Interviewer: The target is an HNH endonuclease from Halobacillus, possibly a single domain of it. The site spans helices, loops and a short stretch of strand.

The target sequence: MSDLKLTIELGKPAYAQNKTVRNSIPRSLWNALRHHLLEKSDYKCQICGFAGGEKLQAHEVWEYDEEKFLLILKDVQSLCKSCHDLKHIRHVEHRIKDRQKRDFVMKNLMKHFMRVNGCTENEFRMHYRNQSAKNKASQVNRSLDDLIEKREDLKREAFLLDQDWRFVIAENLPYEEKIKSHLSKKGLLYER

The starting 63-residue minibinder: GYSREELADLFGIIMKIYRKLVENSENSDDDDDDDDDYDNFYMKEEIEDAEEFLEKLFRALHR

Computed backbone of the complex, before any changes:
Amino acid sequence: MSDLKLTIELGKPAYAQNKTVRNSIPRSLWNALRHHLLEKSDYKCQICGFAGGEKLQAHEVWEYDEEKFLLILKDVQSLCKSCHDLKHIRHVEHRIKDRQKRDFVMKNLMKHFMRVNGCTENEFRMHYRNQSAKNKASQVNRSLDDLIEKREDLKREAFLLDQDWRFVIAENLPYEEKIKSHLSKKGLLYER
Amino acid sequence: GYSREELADLFGIIMKIYRKLVENSENSDDDDDDDDDYDNFYMKEEIEDAEEFLEKLFRALHR
Repeated sequence: MSDLKLTIELGKPAYAQNKTVRNSIPRSLWNALRHHLLEKSDYKCQICGFAGGEKLQAHEVWEYDEEKFLLILKDVQSLCKSCHDLKHIRHVEHRIKDRQKRDFVMKNLMKHFMRVNGCTENEFRMHYRNQSAKNKASQVNRSLDDLIEKREDLKREAFLLDQDWRFVIAENLPYEEKIKSHLSKKGLLYER
Repeated sequence: GYSREELADLFGIIMKIYRKLVENSENSDDDDDDDDDYDNFYMKEEIEDAEEFLEKLFRALHR
């Protein structure tokens, strides 16, 4: 499997849900960061190069340290809608209730993925399967057998959810000091 | 069949997960006009999954 320029990100852990910098700072500050990043990217998608202008969306790139309980913001990217939708393809898939409309949208996203990565449909399907296989067997009706089998995983999930997760902010992020100040006031910033 | 002890233990684990997920959702300052609007979907899905599992376990414990 070759390295993919555009990847799907379906493995967001439960402890990270709704724990983002976007959700933790004032909207005016987030918008200032977003606009700065648009200028820095010359109003082009950072993955595919599409000249999306003001319509580019900000996408947070995360890493997680489960030993120190850190939410590590590695980057914020300016992405076109198609690249950003592909990052969150499961949400796009579930949002569209009409099967024919959903199939059409999903096919177009697959074609975009293939074009950007220079890959085949089989490579897209394998990548999607690999990204989906993590812990999302929940798309299948779970039996009591499955729940019992996953007991230790569930215990670990409960443990991680109960921890005090703190943010680490990438150096050289625009407005870094203002962002850190807001997070620190909320007790959300890792100080070491 | 599974013992009542195993089912009760699992119910307790999932209840802890559920309570924390709900707590996190109540602390969110989301609005409708942001670039990362996907987080609400994932959180709602996880909460719904936990509720479904708790219902299954409750029924098994009382059967």

What are the answers based on?

Designer: Every structure and binding effect here is computed, not measured. Each step mutates the parent, the best binder so far.

Interviewer: Binder D34 and D39 form salt bridges with target R22 and K12, respectively. Any binding benefit from D34W/D39K?

Designer: None; it's a predicted liability. W34 rests against target R22, Q57 and H84, but both bridges disappear. Lysine may also be unwelcome near positive K12, though neither mutation is isolated.

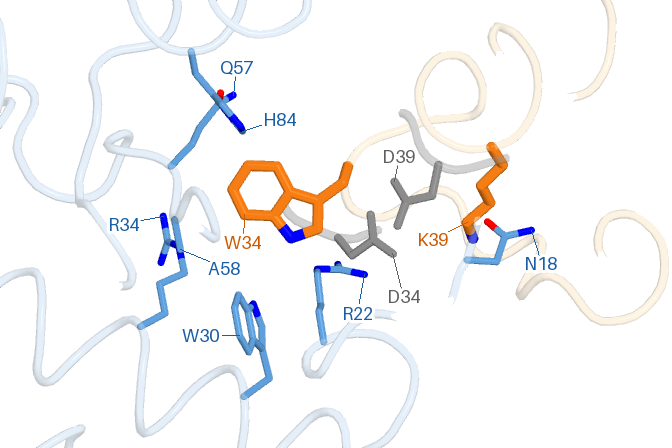
D34W/D39K near target N18, R22, Q57 and H84, with old side chains gray, new ones orange and target residues blue. Throughout, dashed lines are the polar contacts of just the one model drawn; the discussion ignores those that don't recur across predictions.

Interviewer: In helix 1, binder I17 contacts target L154, E157, A158 and L161; in helix 2, F53 contacts target R142 and L147. Should I prioritize I17L/F53N?

Designer: No, predicted binding falls. L17 loses target L154 and L161, and N53 loses R142. Leucine's different branching may fit that hydrophobic surface less well.

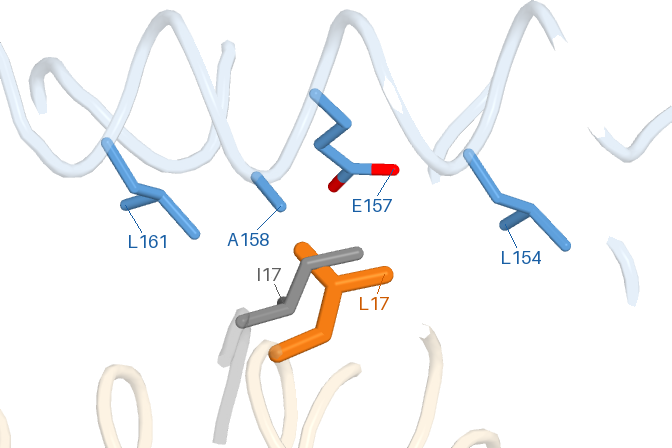
I17L beside target L154, E157, A158 and L161.

Interviewer: Binder loop residue D33 grazes target R22, and A60 in helix 2 grazes target L144. Where does D33L/A60Y land?

Designer: Below the parent in the predictions. L33 finds no steady partner, while Y60 meets target L144 and binder L57 loses it. The tyrosine may merely displace existing packing.

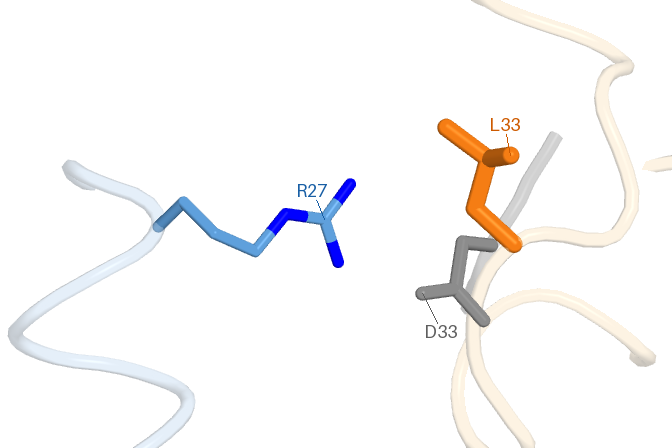
D33L near target R27.

Interviewer: Binder E48, in helix 2, has no steady contact, while F53 lies against target R142 and L147. Rate E48K/F53D: helps, hurts or neutral?

Designer: It's predicted to help and becomes the parent. K48 stays unengaged, D53 keeps target L147, and binder L57 joins it there. An acid may suit nearby target R142, but the contacts don't clearly explain the gain.

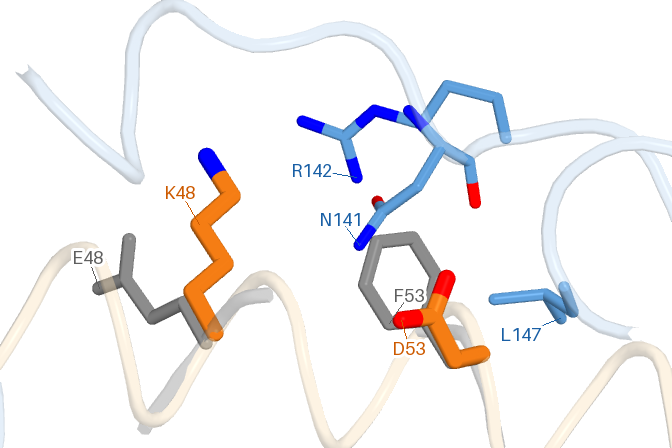
E48K/F53D with target N141, R142 and L147.

Interviewer: In helix 2, Y42 only brushes the target, while E46 touches target A14 near the like-charged E157. Classify the effect of Y42N/E46M on binding.

Designer: A predicted increase, so both carry forward. N42 hydrogen-bonds to target Q17, and M46 nestles against target A14, Q17 and A137. Relieved repulsion and a better fit around Q17 could each contribute.

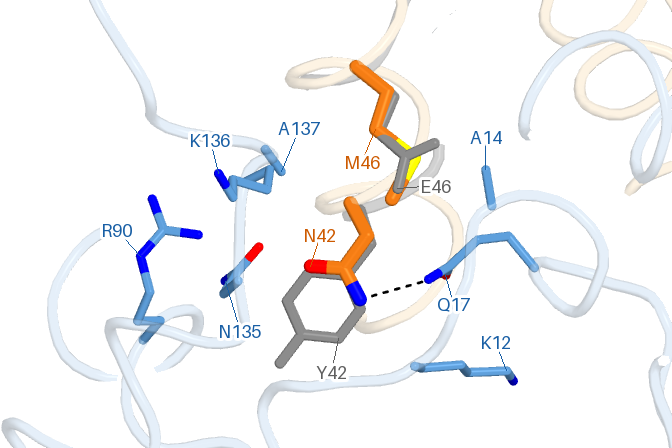
Y42N/E46M with target A14, Q17 and A137.

Interviewer: In the same helix, D34 hydrogen-bonds to target Q57, and D49 skims the target's K136 to Q139 loop. Is D34N/D49T stronger or weaker than the parent?

Designer: Neither; it's modelled about on par and isn't kept. N34 loses the bond and T49 remains marginal, suggesting neither acid is essential.

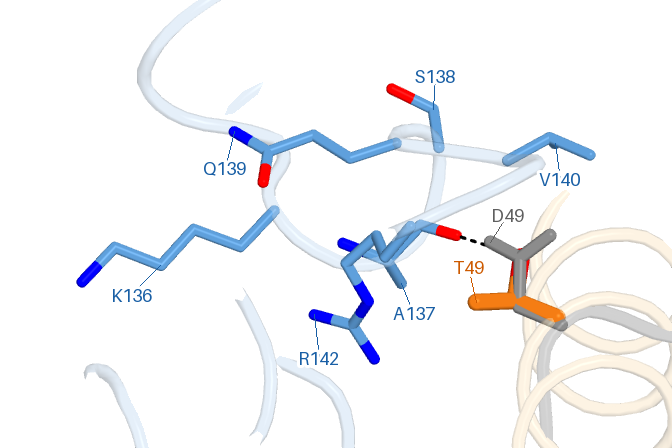
D49T beside target K136, A137, Q139 and R142.

Interviewer: Binder D33 now forms a salt bridge with target R22, while D36 lightly touches target R22 and N23. Any benefit from D33Q/D36N?

Designer: No predicted benefit or harm, so the parent stays. Q33 hydrogen-bonds to target R34 and A58, and N36 to target R22 and N23, perhaps offsetting the lost bridge.

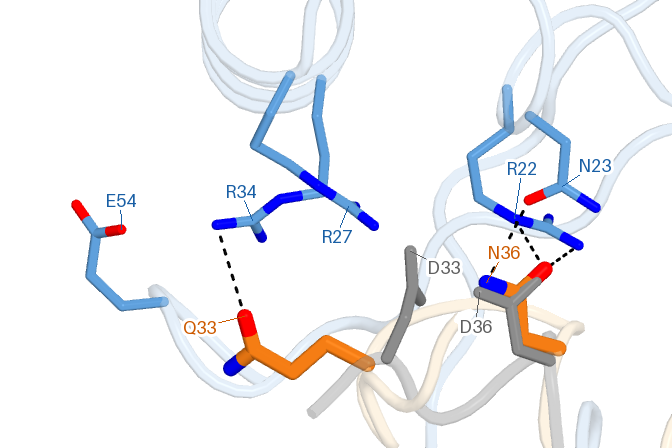
D33Q/D36N with target R22, N23 and R34.

Interviewer: Binder I17 sits on the target's L154 to L161 patch, S25 grazes target N18, and D33 and D34 engage target R22 and Q57. Should I prioritize I17R/S25Q/D33Q/D34N?

Designer: No, predicted binding falls sharply. R17 gains a salt bridge to target E157 but leaves L154. D33Q and D34N are each tolerated in other combinations, so I suspect the charge placed on a hydrophobic patch.

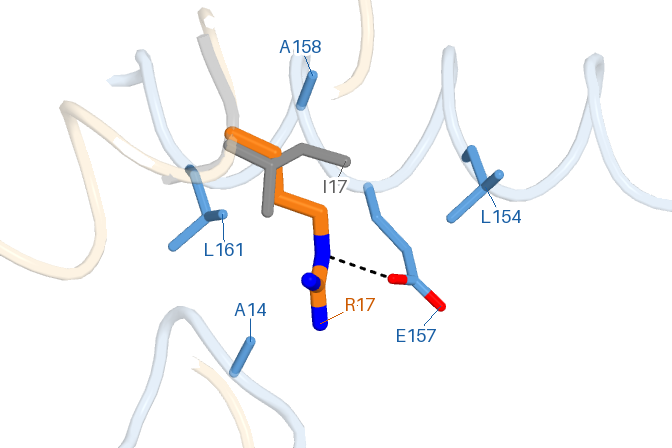
I17R among target L154, E157, A158 and L161.

Interviewer: Binder loop residue S28 touches target N18, and Y38 in helix 2 touches target H88 and H91. Where does S28V/Y38A land?

Designer: About level in the predictions, and it isn't kept. V28 disengages, while A38 still reaches both histidines, so the aromatic ring looks dispensable.

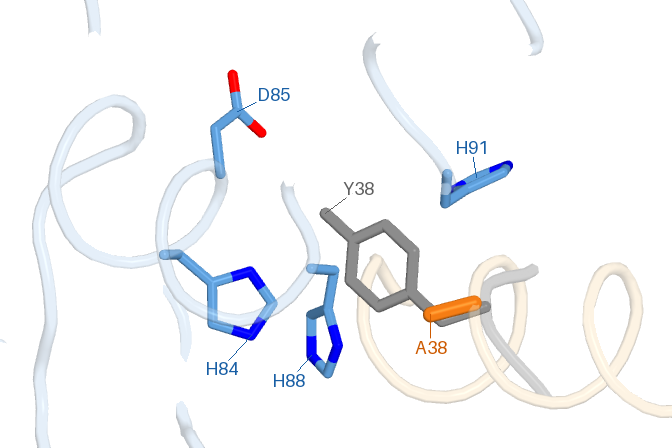
Y38A near target H84, D85, H88 and H91.

Interviewer: Binder N24, in helix 1, skims target N18, K19 and L161. Y38 meets those histidines, N42 bonds to target Q17, and D49 is peripheral. How do you rate N24F/Y38A/N42S/D49T?

Designer: Neutral as modelled, so the parent stands. F24 lies against target Y15, K19 and L161, and T49 bonds to target Q139's backbone, but S42 loses its hydrogen bond. Gains and losses may cancel.

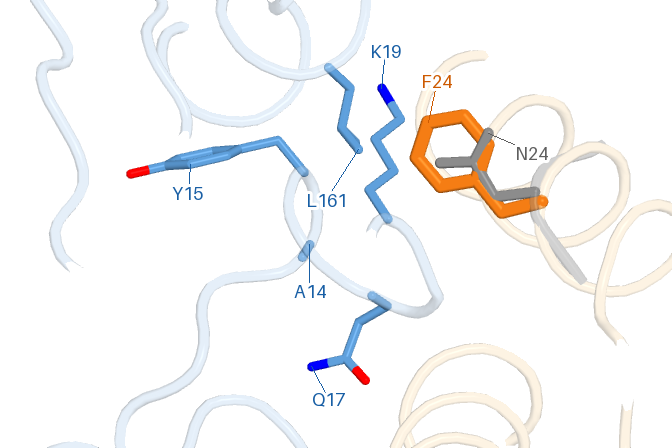
N24F beside target Y15, K19 and L161.

Interviewer: Binder loop residue D29 grazes target N23. In helix 2, D37 grazes target H91, Y38 meets the histidines, and K56 bonds to target R142's backbone. Classify D29P/D37A/Y38A/K56V.

Designer: Predicted binding increases, making this the parent. P29 contacts target N18 and N23, V56 contacts target L144 and L147, and the alanines keep the old contacts. A stiffer loop and added hydrophobic packing are plausible reasons, though I can't separate them.

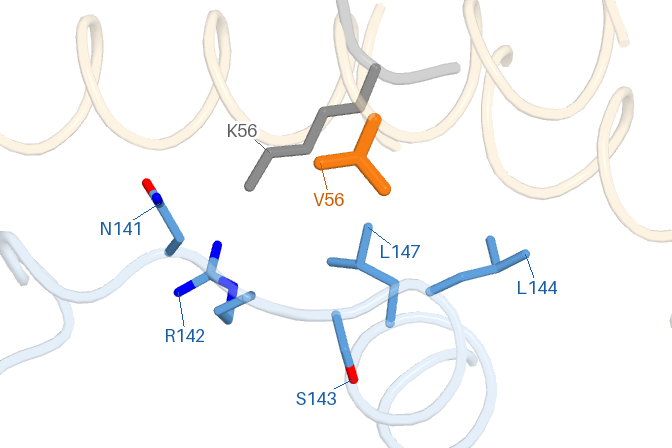
K56V with target R142, L144 and L147.

Interviewer: Binder D34 bonds to target Q57 but now sits near the target's acidic D85; binder E52 brushes target N141. Is D34N/E52N stronger or weaker?

Designer: Neither, by prediction, and it isn't adopted. N34 hydrogen-bonds to target D85 instead, perhaps an even exchange, while N52 stays peripheral.

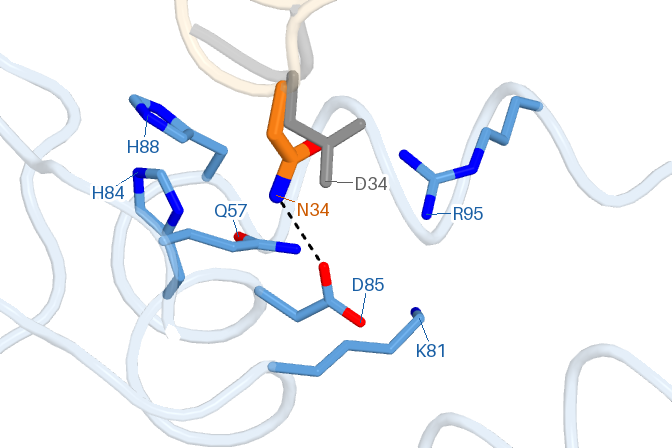
D34N near target Q57, H84 and D85.

Interviewer: Binder D39 bridges to target K12 and contacts Q17 and N18 beside it; binder D49 rests on target A137. Any benefit from D39A/D49T?

Designer: No computed benefit, no harm, and no change of parent. Both new residues only skim the target, so the K12 bridge appears expendable.

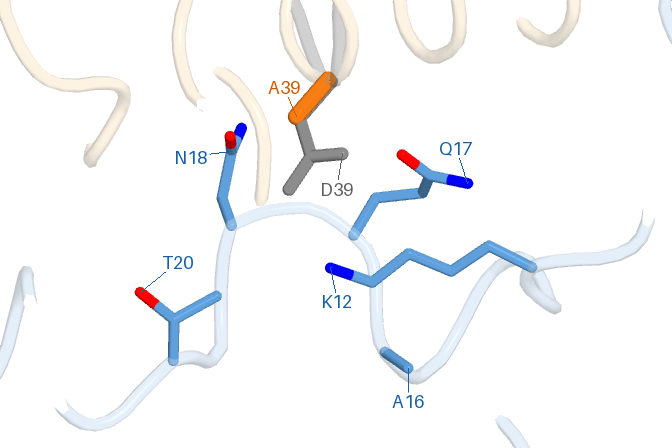
D39A with target K12, Q17 and N18.

Interviewer: Binder D35 pairs with target R22 and hydrogen-bonds to target H59, H84 and H88. Binder L7, N42 and E45 engage target L144, Q17 and R90, respectively. Should I prioritize L7V/D35I/N42S/E45Q?

Designer: No, expected binding falls. I35 touches target R22 and H84 without those polar bonds, Q45 loses the R90 salt bridge, and V7 and S42 hardly reach their partners. Losing the D35 network is a likely cause, but it isn't isolated.

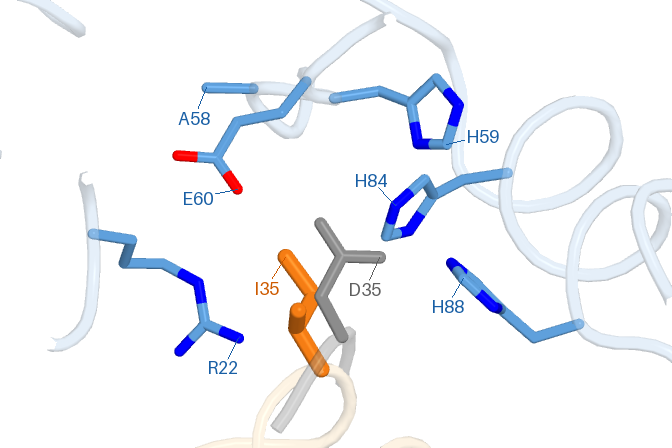
D35I among target R22, H59, H84 and H88.

Interviewer: Binder Y2 covers target L144, D145 and I148, and K20 bridges to target D162. Binder F41 contacts target R90, H91 and H94, and D49 target A137. Where does Y2E/K20H/F41R/D49P land?

Designer: It's predicted below the parent. E2 pairs with target R151 as binder D9 loses that bridge. H20 gives up target D162, and R41 gives up target R90. Reduced packing may matter, and proline could strain helix 2.

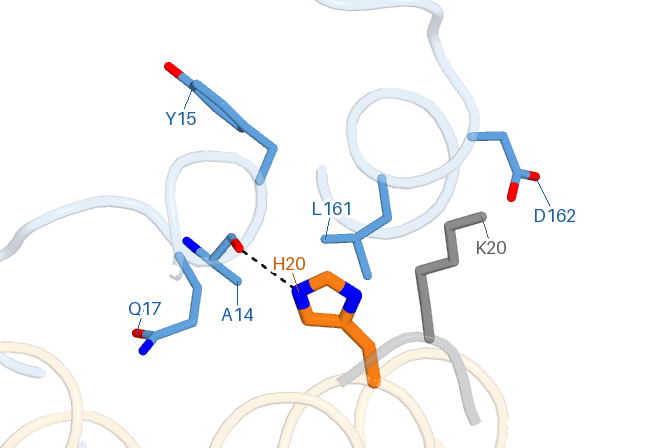
K20H near target A14, L161 and D162.

Interviewer: Binder D36 now bridges to target R22 and hydrogen-bonds to target N23. Does D36N help, hurt or neither?

Designer: It's neutral in the predictions and isn't kept. N36 hydrogen-bonds to both, suggesting polarity is enough here without charge.

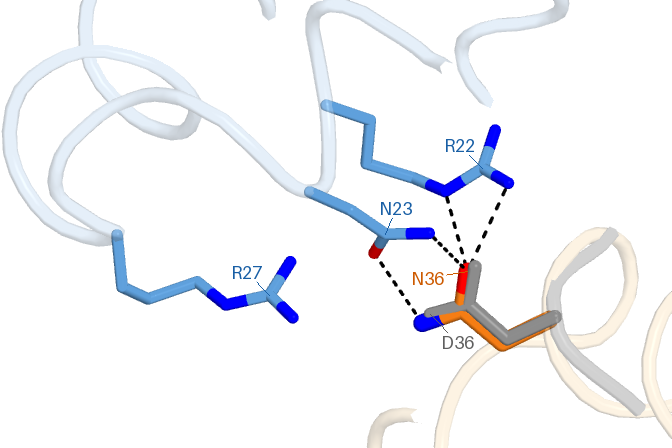
D36N with target R22, N23 and R27.

Interviewer: Binder L7 leans on target L144, and L57 on target L147. Classify L7V/L57I.

Designer: Modelled binding is essentially unchanged, so the parent remains. V7 loses contact, but I57 retains target L147 and binder I14 gains it. The patch seems to tolerate modest hydrophobic reshuffling.

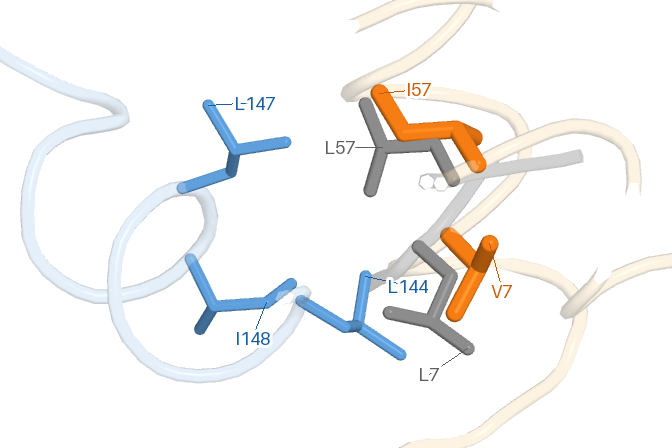
L7V/L57I beside target L144, L147 and I148.

Interviewer: Binder D34 still bonds to target Q57, and D39 bridges to target K12. Is D34S/D39S stronger or weaker?

Designer: Neither; it's predicted about on par and isn't retained. S34 makes only glancing contact, while S39 hydrogen-bonds to target Q17 and N18. Since both acids can go, the D34W/D39K penalty probably reflects added bulk or reversed charge.

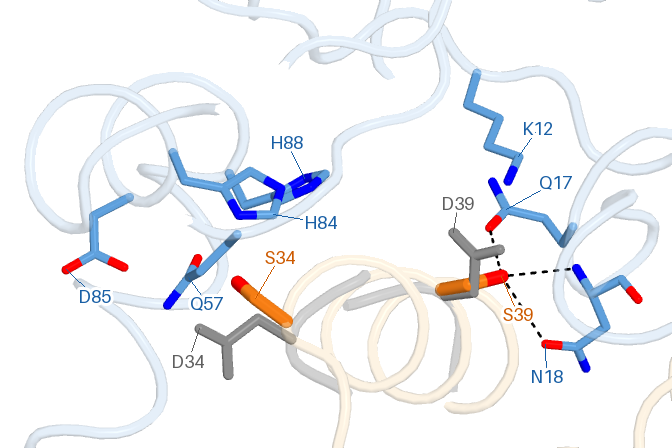
D34S/D39S with target K12, Q17, N18 and Q57.

Interviewer: Which design comes out best overall?

Designer: The one carrying D29P/D37A/Y38A/Y42N/E46M/E48K/F53D/K56V. It's predicted to bind far better than the start, with a confidently modelled interface.

Its sequence: GYSREELADLFGIIMKIYRKLVENSENSPDDDDDDDAADNFNMKEMIKDAEEDLEVLFRALHR

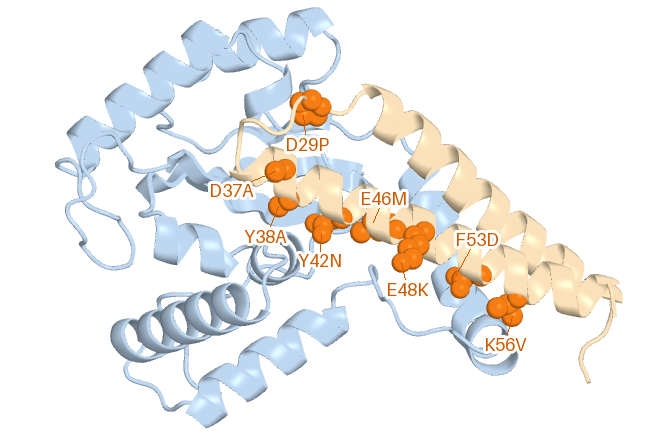
The whole final complex, with the target pale blue, the binder pale orange and side chains that differ from the start as orange spheres.

Interviewer: What does this target want from a binder?

Designer: The predictions favor hydrophobic coverage of target L144, L147, I148, L154 and L161, supplied by binder Y2, L10, I13, I14, I17, V56 and L57. Alongside it, binder D9 and D53 pair with target R151 and R142, and binder K16 and K20 with target D162.

They also favor binder D35 among the target's histidines, F41 and E45 by target R90, polar N42 and uncharged M46 by target Q17, and P29 in the loop. Binder positions 34, 36 and 39 accept modest uncharged side chains, and alanine suffices at 38.

They argue against replacing binder I17 with leucine or arginine, making 35 hydrophobic, or combining bulk at 34 with positive charge at 39. Most of these preferences are inferred from grouped mutations, so each is less certain than the overall pattern.